Side-chain swaps in a nanobody against a DUF1579 protein

Target, a bacterial DUF1579 domain-containing protein: MPAMGPDQPRQKSKGKETVRSLGGLWTLGEGESELPDGTTGRTLMTLGFDPVKGRFVGSFIGSMMTHHWLYEGTLDETANVLTLESSGPNMMGDGAIIPYRDVITLRSPDHRILASYMPDGKGGWSEFMTAQYRRMA

Starting nanobody, numbered sequentially rather than by an antibody scheme: EVQLVESGGGVVQPGGSLRLSCAASGSELIIYILYWYRQAAGIERELIATIRNDGSTKYVDSVKGRFTISRDNSENTMYLQMNSLRAEDTGLYYCAALLFYPFFMMKYWGQGTLVTVSS

In silico complex, binder last:
Amino acid sequence: MPAMGPDQPRQKSKGKETVRSLGGLWTLGEGESELPDGTTGRTLMTLGFDPVKGRFVGSFIGSMMTHHWLYEGTLDETANVLTLESSGPNMMGDGAIIPYRDVITLRSPDHRILASYMPDGKGGWSEFMTAQYRRMA
Amino acid sequence: EVQLVESGGGVVQPGGSLRLSCAASGSELIIYILYWYRQAAGIERELIATIRNDGSTKYVDSVKGRFTISRDNSENTMYLQMNSLRAEDTGLYYCAALLFYPFFMMKYWGQGTLVTVSS
């Protein structure tokens, strides 16, 4: 009876997330959460727009991971969908580096939907995680 | 699909030793934070040992000095060496693996292996 895979929700109890601007050019997201062993996991996300590339660029690091996640992305302003592309270890395979997509849909100022995708092995994409985020208060 | 299978449990006398194994398939263990838990009858599952991606470890006080968690990446297997076993170490032992993706974490569980310490 394995409880497995991308259906697990993001753990939020005892976690803190803050977002701030760096000079109006970059968004910095900082997160903290308690890990199962009682230690604190910390994360840092950056995101900005590169006008030479015409794309968003960013990064993600965490105290609980060793892979340096690098993003490039696009914003569909009509649909309010930000698509971030990256690469990292194959979570469902041999750990080889594979592409990933994180699709963030802004439904309202207080509601967003995240869907994360990995290759399905047939030239397409498979959703392995989805979550909804709502602003509290 | 990530699967974890524990083995090595059994019946042992107090003071004895056992080595538990947690073999993984469907992913490489090196990218996970790895845990051993145990559960005695009627008690909530207890985290007892952690090994992180950088090889650092952490133990609860009740097993510190007696239990050693380790990882062999070439065999894609995690181990728990249990020495100086006591009756209170009796229970189901589970391995677990935790992966942090930038926007969420994923945790996988094995099915457990039984350890009985009795004279």

All structures and binding effects here are computed predictions, not measurements.

1. Q: What impact do F100→Y and M105→P have on the starting nanobody's binding strength? A: Predicted strength falls sharply, so the start remains the template for the next variant. In the binder's CDR3, F100 rests against target L35 and M64, and M105 against target Q11. The variant cannot be placed reliably, so contacts offer no explanation. A hydroxyl among greasy neighbours or a proline constraining the loop could be responsible.

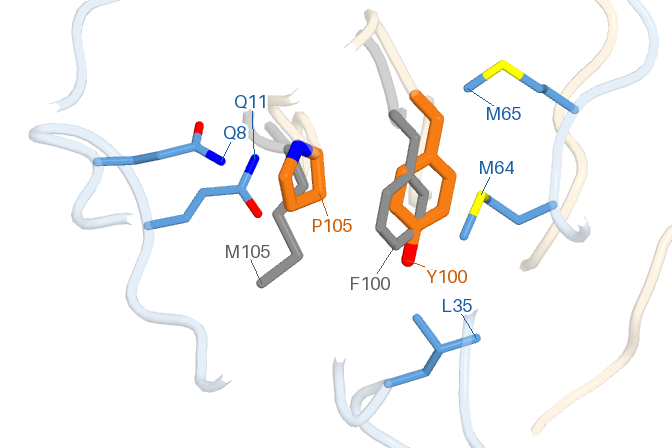
F100→Y and M105→P, with old side chains gray, new ones orange, and target residues including Q11, L35 and M64 blue. These views use one predicted model apiece and draw its polar contacts as dashes; the discussion ignores those that don't recur across predictions.

2. Q: Do E28→K and N53→L compromise recognition of the target? A: No, predicted recognition improves, and this variant becomes the template. The backbone hydrogen bond from CDR1 position 28 moves from target G93 to D94, while binder L29 gains packing against target M91 and G95. Binder Y35 also reaches target D37. CDR2 position 53 only grazes the target before and after, so a better-seated CDR1 may explain the gain, though neither swap is tested alone.

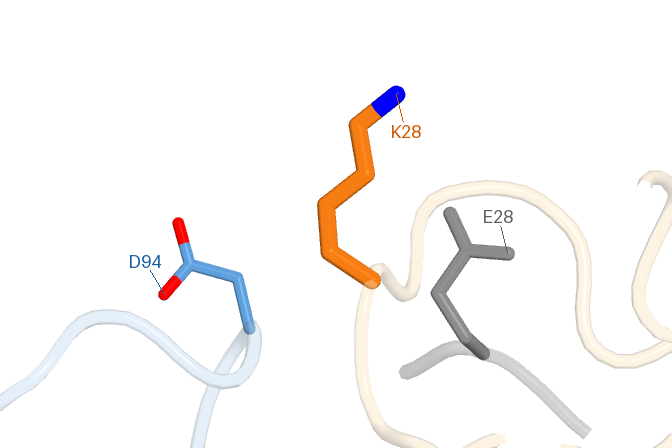
E28→K beside target D94, with the old binder laid onto the new pose.

3. Q: Say we put F103→I and Y108→H into the binder. Gain, loss, or no real change? A: A large predicted loss, and the template stays. Binder F103 sits among target M45, F60, Y71, D102 and L114. Isoleucine keeps F60 and L114 and adds Y133, but probably fills this largely hydrophobic pocket less well. Histidine also loses binder Y108's hydrogen bond to the target M91 backbone, so either swap could matter.

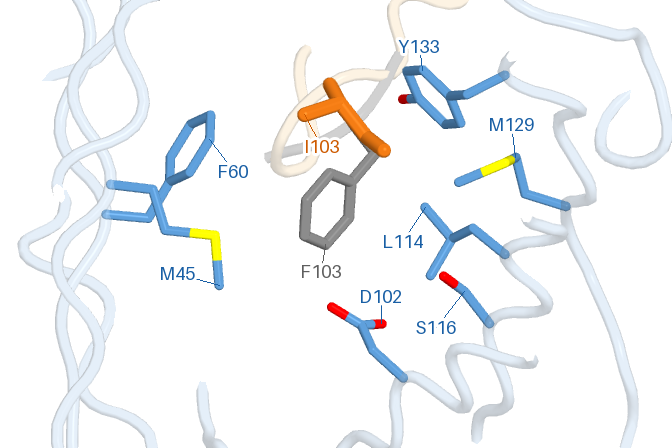
F103→I among target M45, F60, L114 and Y133.

4. Q: How does the variant with P102→V and F103→Y compare with the template in affinity? A: It is predicted to fall far short and is dropped. Valine keeps proline's contact with target F60 but loses W69. Tyrosine hydrogen-bonds to target E17 while giving up M45, Y71, D102 and L114. The new polar bond apparently cannot repay the lost packing.

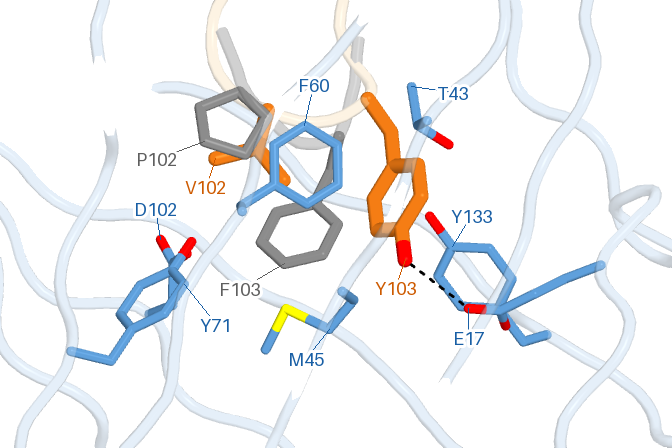
P102→V and F103→Y with target E17, M45, F60 and Y71.

5. Q: In the model, do L29→T and Y32→K tighten or loosen the complex? A: They loosen the modelled complex greatly, and neither is kept. Threonine trades leucine's packing against target M91 and G95 for a hydrogen bond to the G95 backbone. Lysine retains tyrosine's contact with target M64 and bonds to T66, while binder F103 loses target Y71. Polar groups must shed water to bind, which may offset their new bonds.

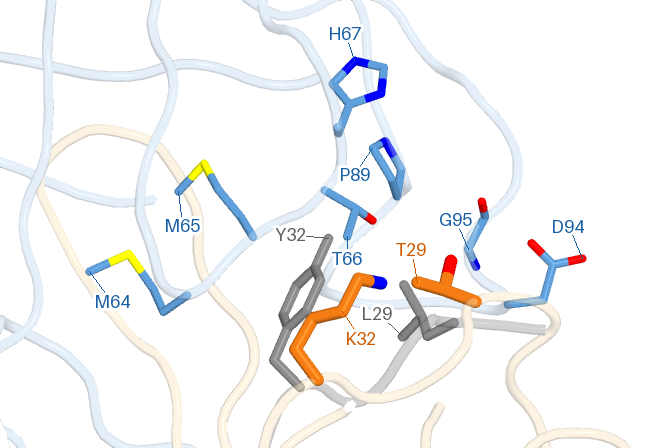
L29→T and Y32→K with target M64, T66 and G95.

6. Q: Do L29→I and M106→T make the nanobody bind better? A: No, it is predicted to bind worse, so the template stands. Isoleucine preserves leucine's contacts with target M91 and G95. Threonine loses methionine's hold on target M91, and binder F103 slips from target Y71 and D102. This suggests a cost in CDR3, though the swaps are not separated.

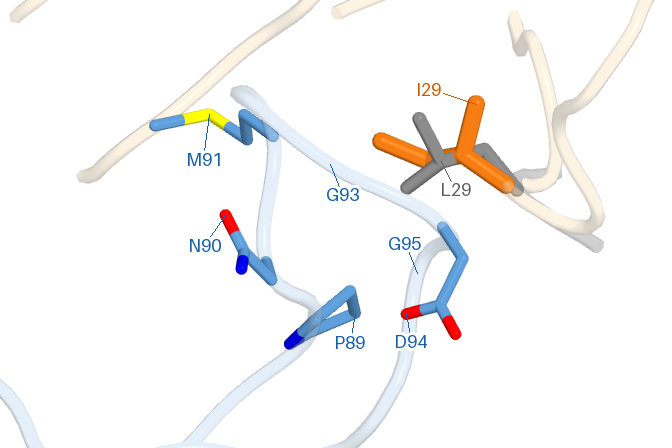
L29→I near target P89, M91 and G95.

7. Q: What do K28→N and M105→E do to binding strength? A: Predicted strength increases, making this the new template. Asparagine loses the backbone bond to target D94, and glutamate gives up methionine's packing against target L35, so local contacts do not explain the gain. The binder shifts, however: its L47 meets target P36 and its L53 settles against target M65 and T66, while its L29 and Y32 lose packing. The new seating may suit the target better overall.

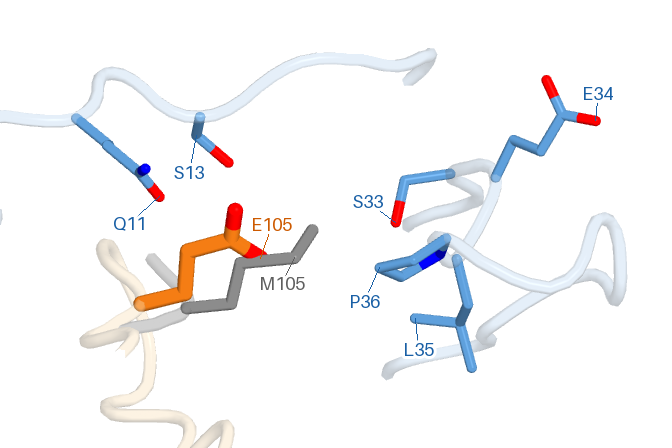
M105→E near target Q11, L35 and P36.

8. Q: Is recognition compromised by I33→T and P102→K? A: Yes, predicted recognition suffers, and both swaps are discarded. Threonine loses isoleucine's contact with target M64. Lysine forms a salt bridge with target D102 but loses proline's contact with W69. The pose shifts, carrying binder F103 from target M45 and Y71 toward G31, E32 and S33. The charge pair seems insufficient to offset the disturbed packing.

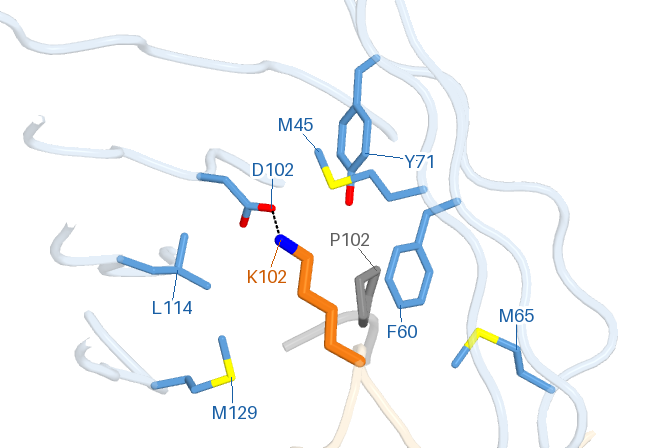
P102→K among target F60, Y71 and D102.

9. Q: Suppose we introduce F103→I and Y108→N. Gain, loss, or no real change? A: A large predicted loss, leaving the template in place. There, binder F103 nestles against target M45, Y71, D102 and L114, and binder Y108 bonds to the target M91 backbone. The variant has no dependable pose to interpret. It echoes variant 3, again without showing which aromatic residue matters more.

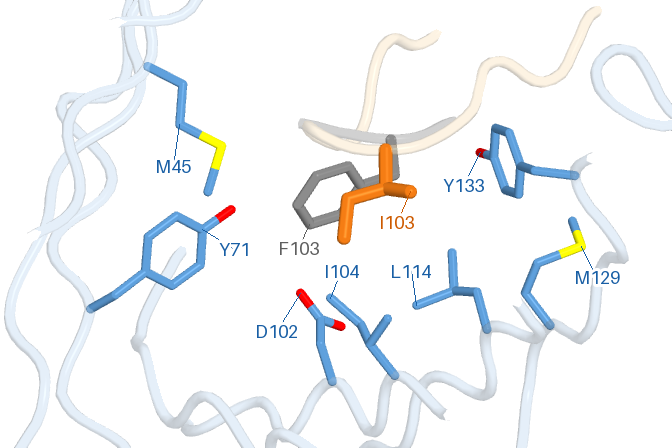
F103→I with target M45, Y71, D102 and L114.

10. Q: How does affinity with P102→K and M106→L compare with the template's? A: It falls short in the prediction, and the variant is set aside. Lysine keeps target F60 and W69, hydrogen-bonds to Y71 and S86, and pairs with D102. Leucine retains target M91 and M92 but loses P9. Binder F103 loses target Y71 and D102, so lysine may be competing with its neighbour, besides paying to bury a charge.

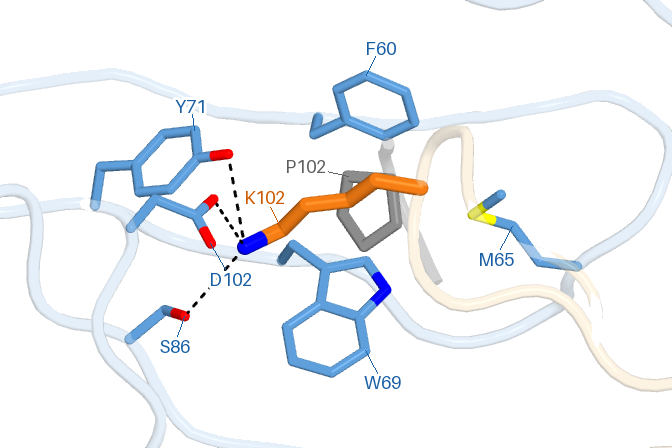
P102→K with target W69, Y71, S86 and D102.

11. Q: Do R52→Q and P102→Y tighten or loosen the modelled complex? A: They are predicted to loosen it greatly, so the template holds. In CDR2, arginine's salt bridge with target D37 becomes a neutral hydrogen bond, and binder K58 stops packing there. Tyrosine bonds to target Y71 and D102 but loses W69, while binder F103 leaves target M45 and Y71. Lost charge pairing and a crowded pocket are both plausible causes.

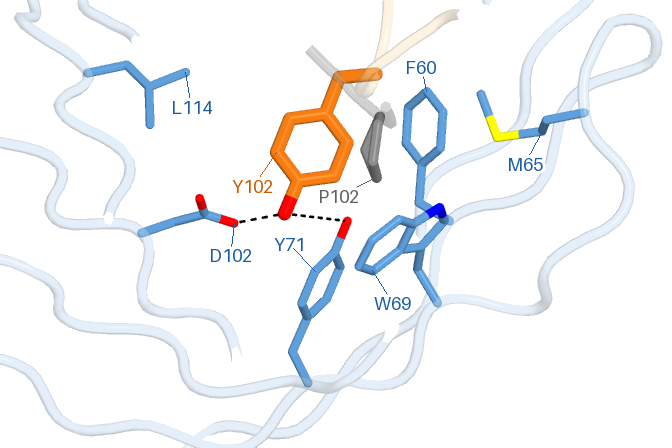
P102→Y with target F60, W69, Y71 and D102.

12. Q: Is binding any better with S27→G and F100→L? A: No, predicted binding stays about the same, and the template is retained. Glycine loses serine's hydrogen bond to the target G93 backbone, while binder Y32 gains one to the target M91 backbone. Leucine keeps target M64 and exchanges L35 for M65, suggesting that this patch accepts a hydrophobic side chain without a ring.

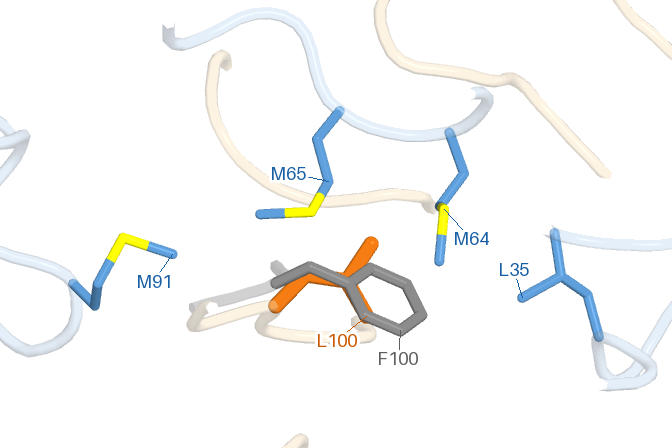
F100→L beside target L35, M64 and M65.

13. Q: How do I31→F and F104→H affect binding strength? A: Predicted strength increases, and this variant becomes the template. Where isoleucine touches only target P89, phenylalanine spreads across P89, M91 and G95. Histidine keeps target M129, trades R10 and Q11 for L114 and T130, and hydrogen-bonds to S116. Broader CDR1 packing and a CDR3 ring that both packs and bonds may each contribute.

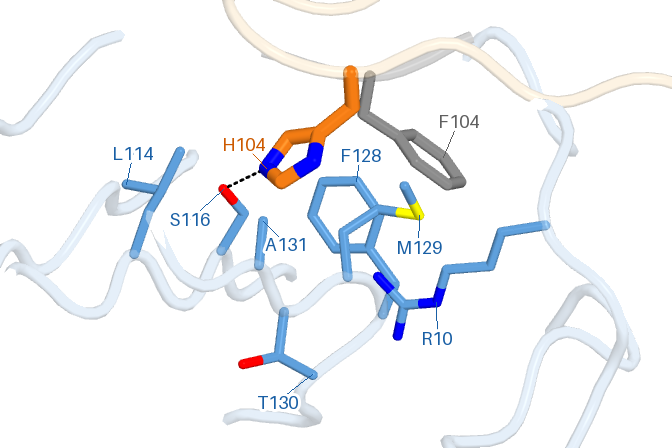
F104→H with target L114, S116, M129 and T130.

14. Q: Do F31→V and K58→Y compromise recognition? A: Yes, predicted recognition weakens, and neither swap is carried forward. The small valine loses phenylalanine's patch on target P89, M91 and G95. Tyrosine still lies against target D37 but lacks lysine's bond to its backbone. The pose also shifts, pulling binder S27 off target M91 and M92. Losses in either loop could account for the result.

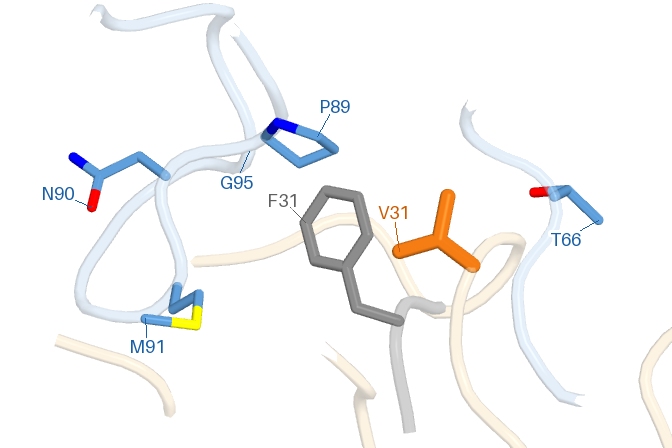
F31→V with target T66, P89, M91 and G95.

15. Q: Say we make L53→D and K58→L. Gain, loss, or no real change? A: A predicted loss, so the template is unchanged. Aspartate gives up leucine's packing against target M65 and T66, a surface probably ill suited to a short, charged side chain. Binder position 58 again loses its bond to the target D37 backbone. A new hydrogen bond from binder R52 to target T39 apparently does not compensate.

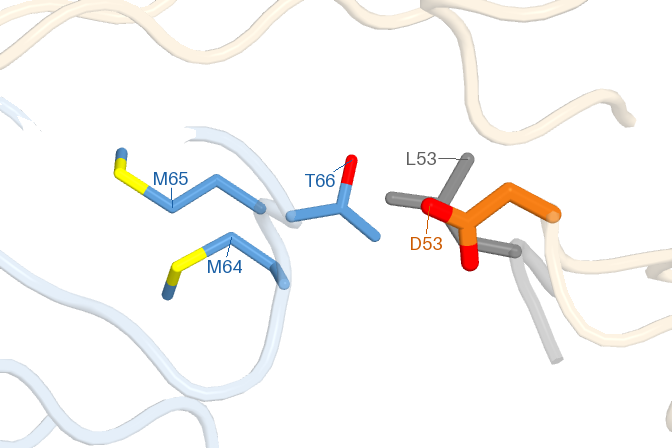
L53→D beside target M64, M65 and T66.

16. Q: How does the variant carrying S27→V and Y101→N compare in affinity? A: It is predicted to fall short of the template, which stays. Binder Y101 contacts target W69, M91, Y100, S116 and F128 and hydrogen-bonds to target D102; asparagine reaches only W69 and M91. Valine cannot make serine's bond to the target M91 backbone, and the pose shifts. Removing the well-surrounded ring is a likely cost, though it is not isolated.

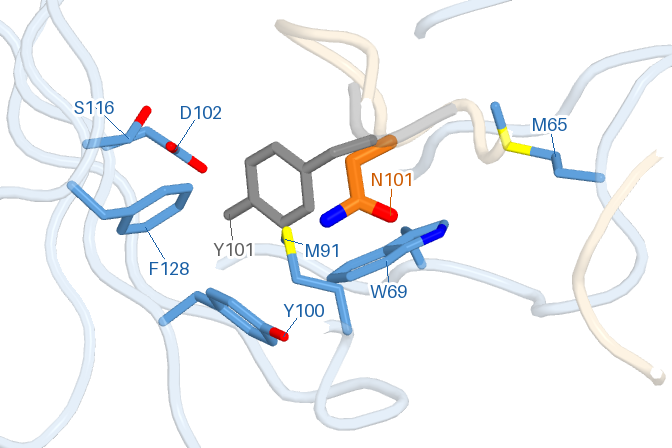
Y101→N among target W69, M91, Y100, D102 and F128.

17. Q: In the model, do P102→W and F103→L tighten or loosen the complex? A: Neither; predicted binding is about the same, and the template is kept. Tryptophan loses target W69 but covers F60, L84 and L114 and bonds to D102. As the pose shifts, leucine leaves phenylalanine's pocket for target G31 and T43, and binder H104 loses its bond to target S116. Tryptophan may be taking over its neighbour's pocket-filling role.

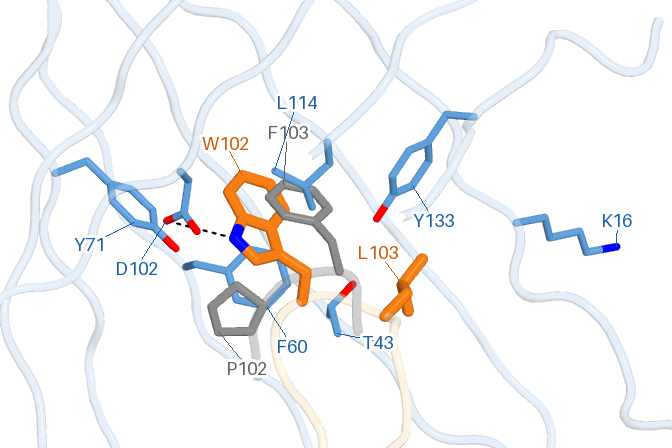
P102→W and F103→L with target T43, F60, D102 and L114.

18. Q: Do M106→W and K107→W improve binding? A: No, predicted binding hardly changes, so neither is adopted. Binder W106 keeps methionine's contacts with target M92 and M129 and adds F128. Binder W107 leans on target P36, which lysine only brushes. The added contacts bring no clear benefit and do not reveal why.

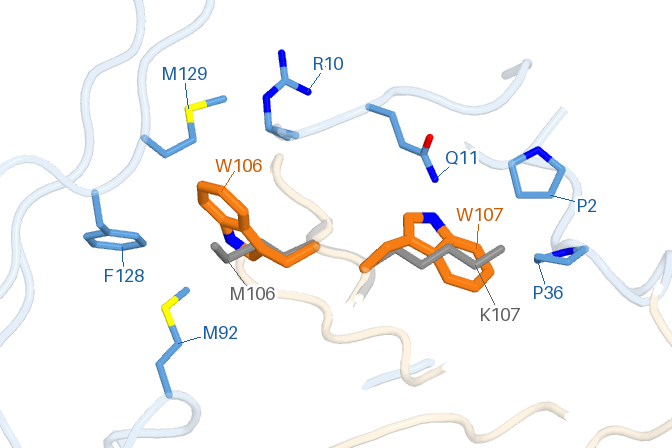
M106→W and K107→W with target P36, M92, F128 and M129.

The best design of the series is variant 13, predicted to bind far better than the start. It carries E28→N, I31→F, N53→L, F104→H and M105→E.

Its sequence: EVQLVESGGGVVQPGGSLRLSCAASGSNLIFYILYWYRQAAGIERELIATIRLDGSTKYVDSVKGRFTISRDNSENTMYLQMNSLRAEDTGLYYCAALLFYPFHEMKYWGQGTLVTVSS

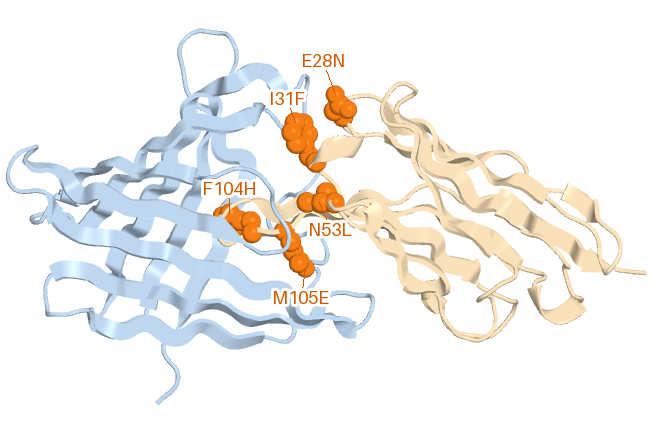
The whole final complex, with the target pale blue, the binder pale orange and the side chains that differ from the start as orange spheres.

The predictions favor a largely hydrophobic CDR3 laid against the target's strands. Binder Y101 packs among target W69, M91 and F128 and bonds to D102, while a compact P102 leaves binder F103 room against target M45, F60 and L114. Binder H104 combines packing with a bond to target S116. Leucine appears tolerable at binder position 100, as does tryptophan at 106.

Around this core, the predictions favor a broad ring at binder position 31, over target P89 and M91, and a hydrophobic residue at 53, against target M65 and T66. Target D37 is well served by the binder's positively charged R52 and K58.

They disfavor trading packing for polar bonds, putting lysine at binder position 102, and replacing binder F103 unless another large hydrophobic side chain fills its pocket. Because every variant pairs its swaps, these preferences for individual positions remain inferences.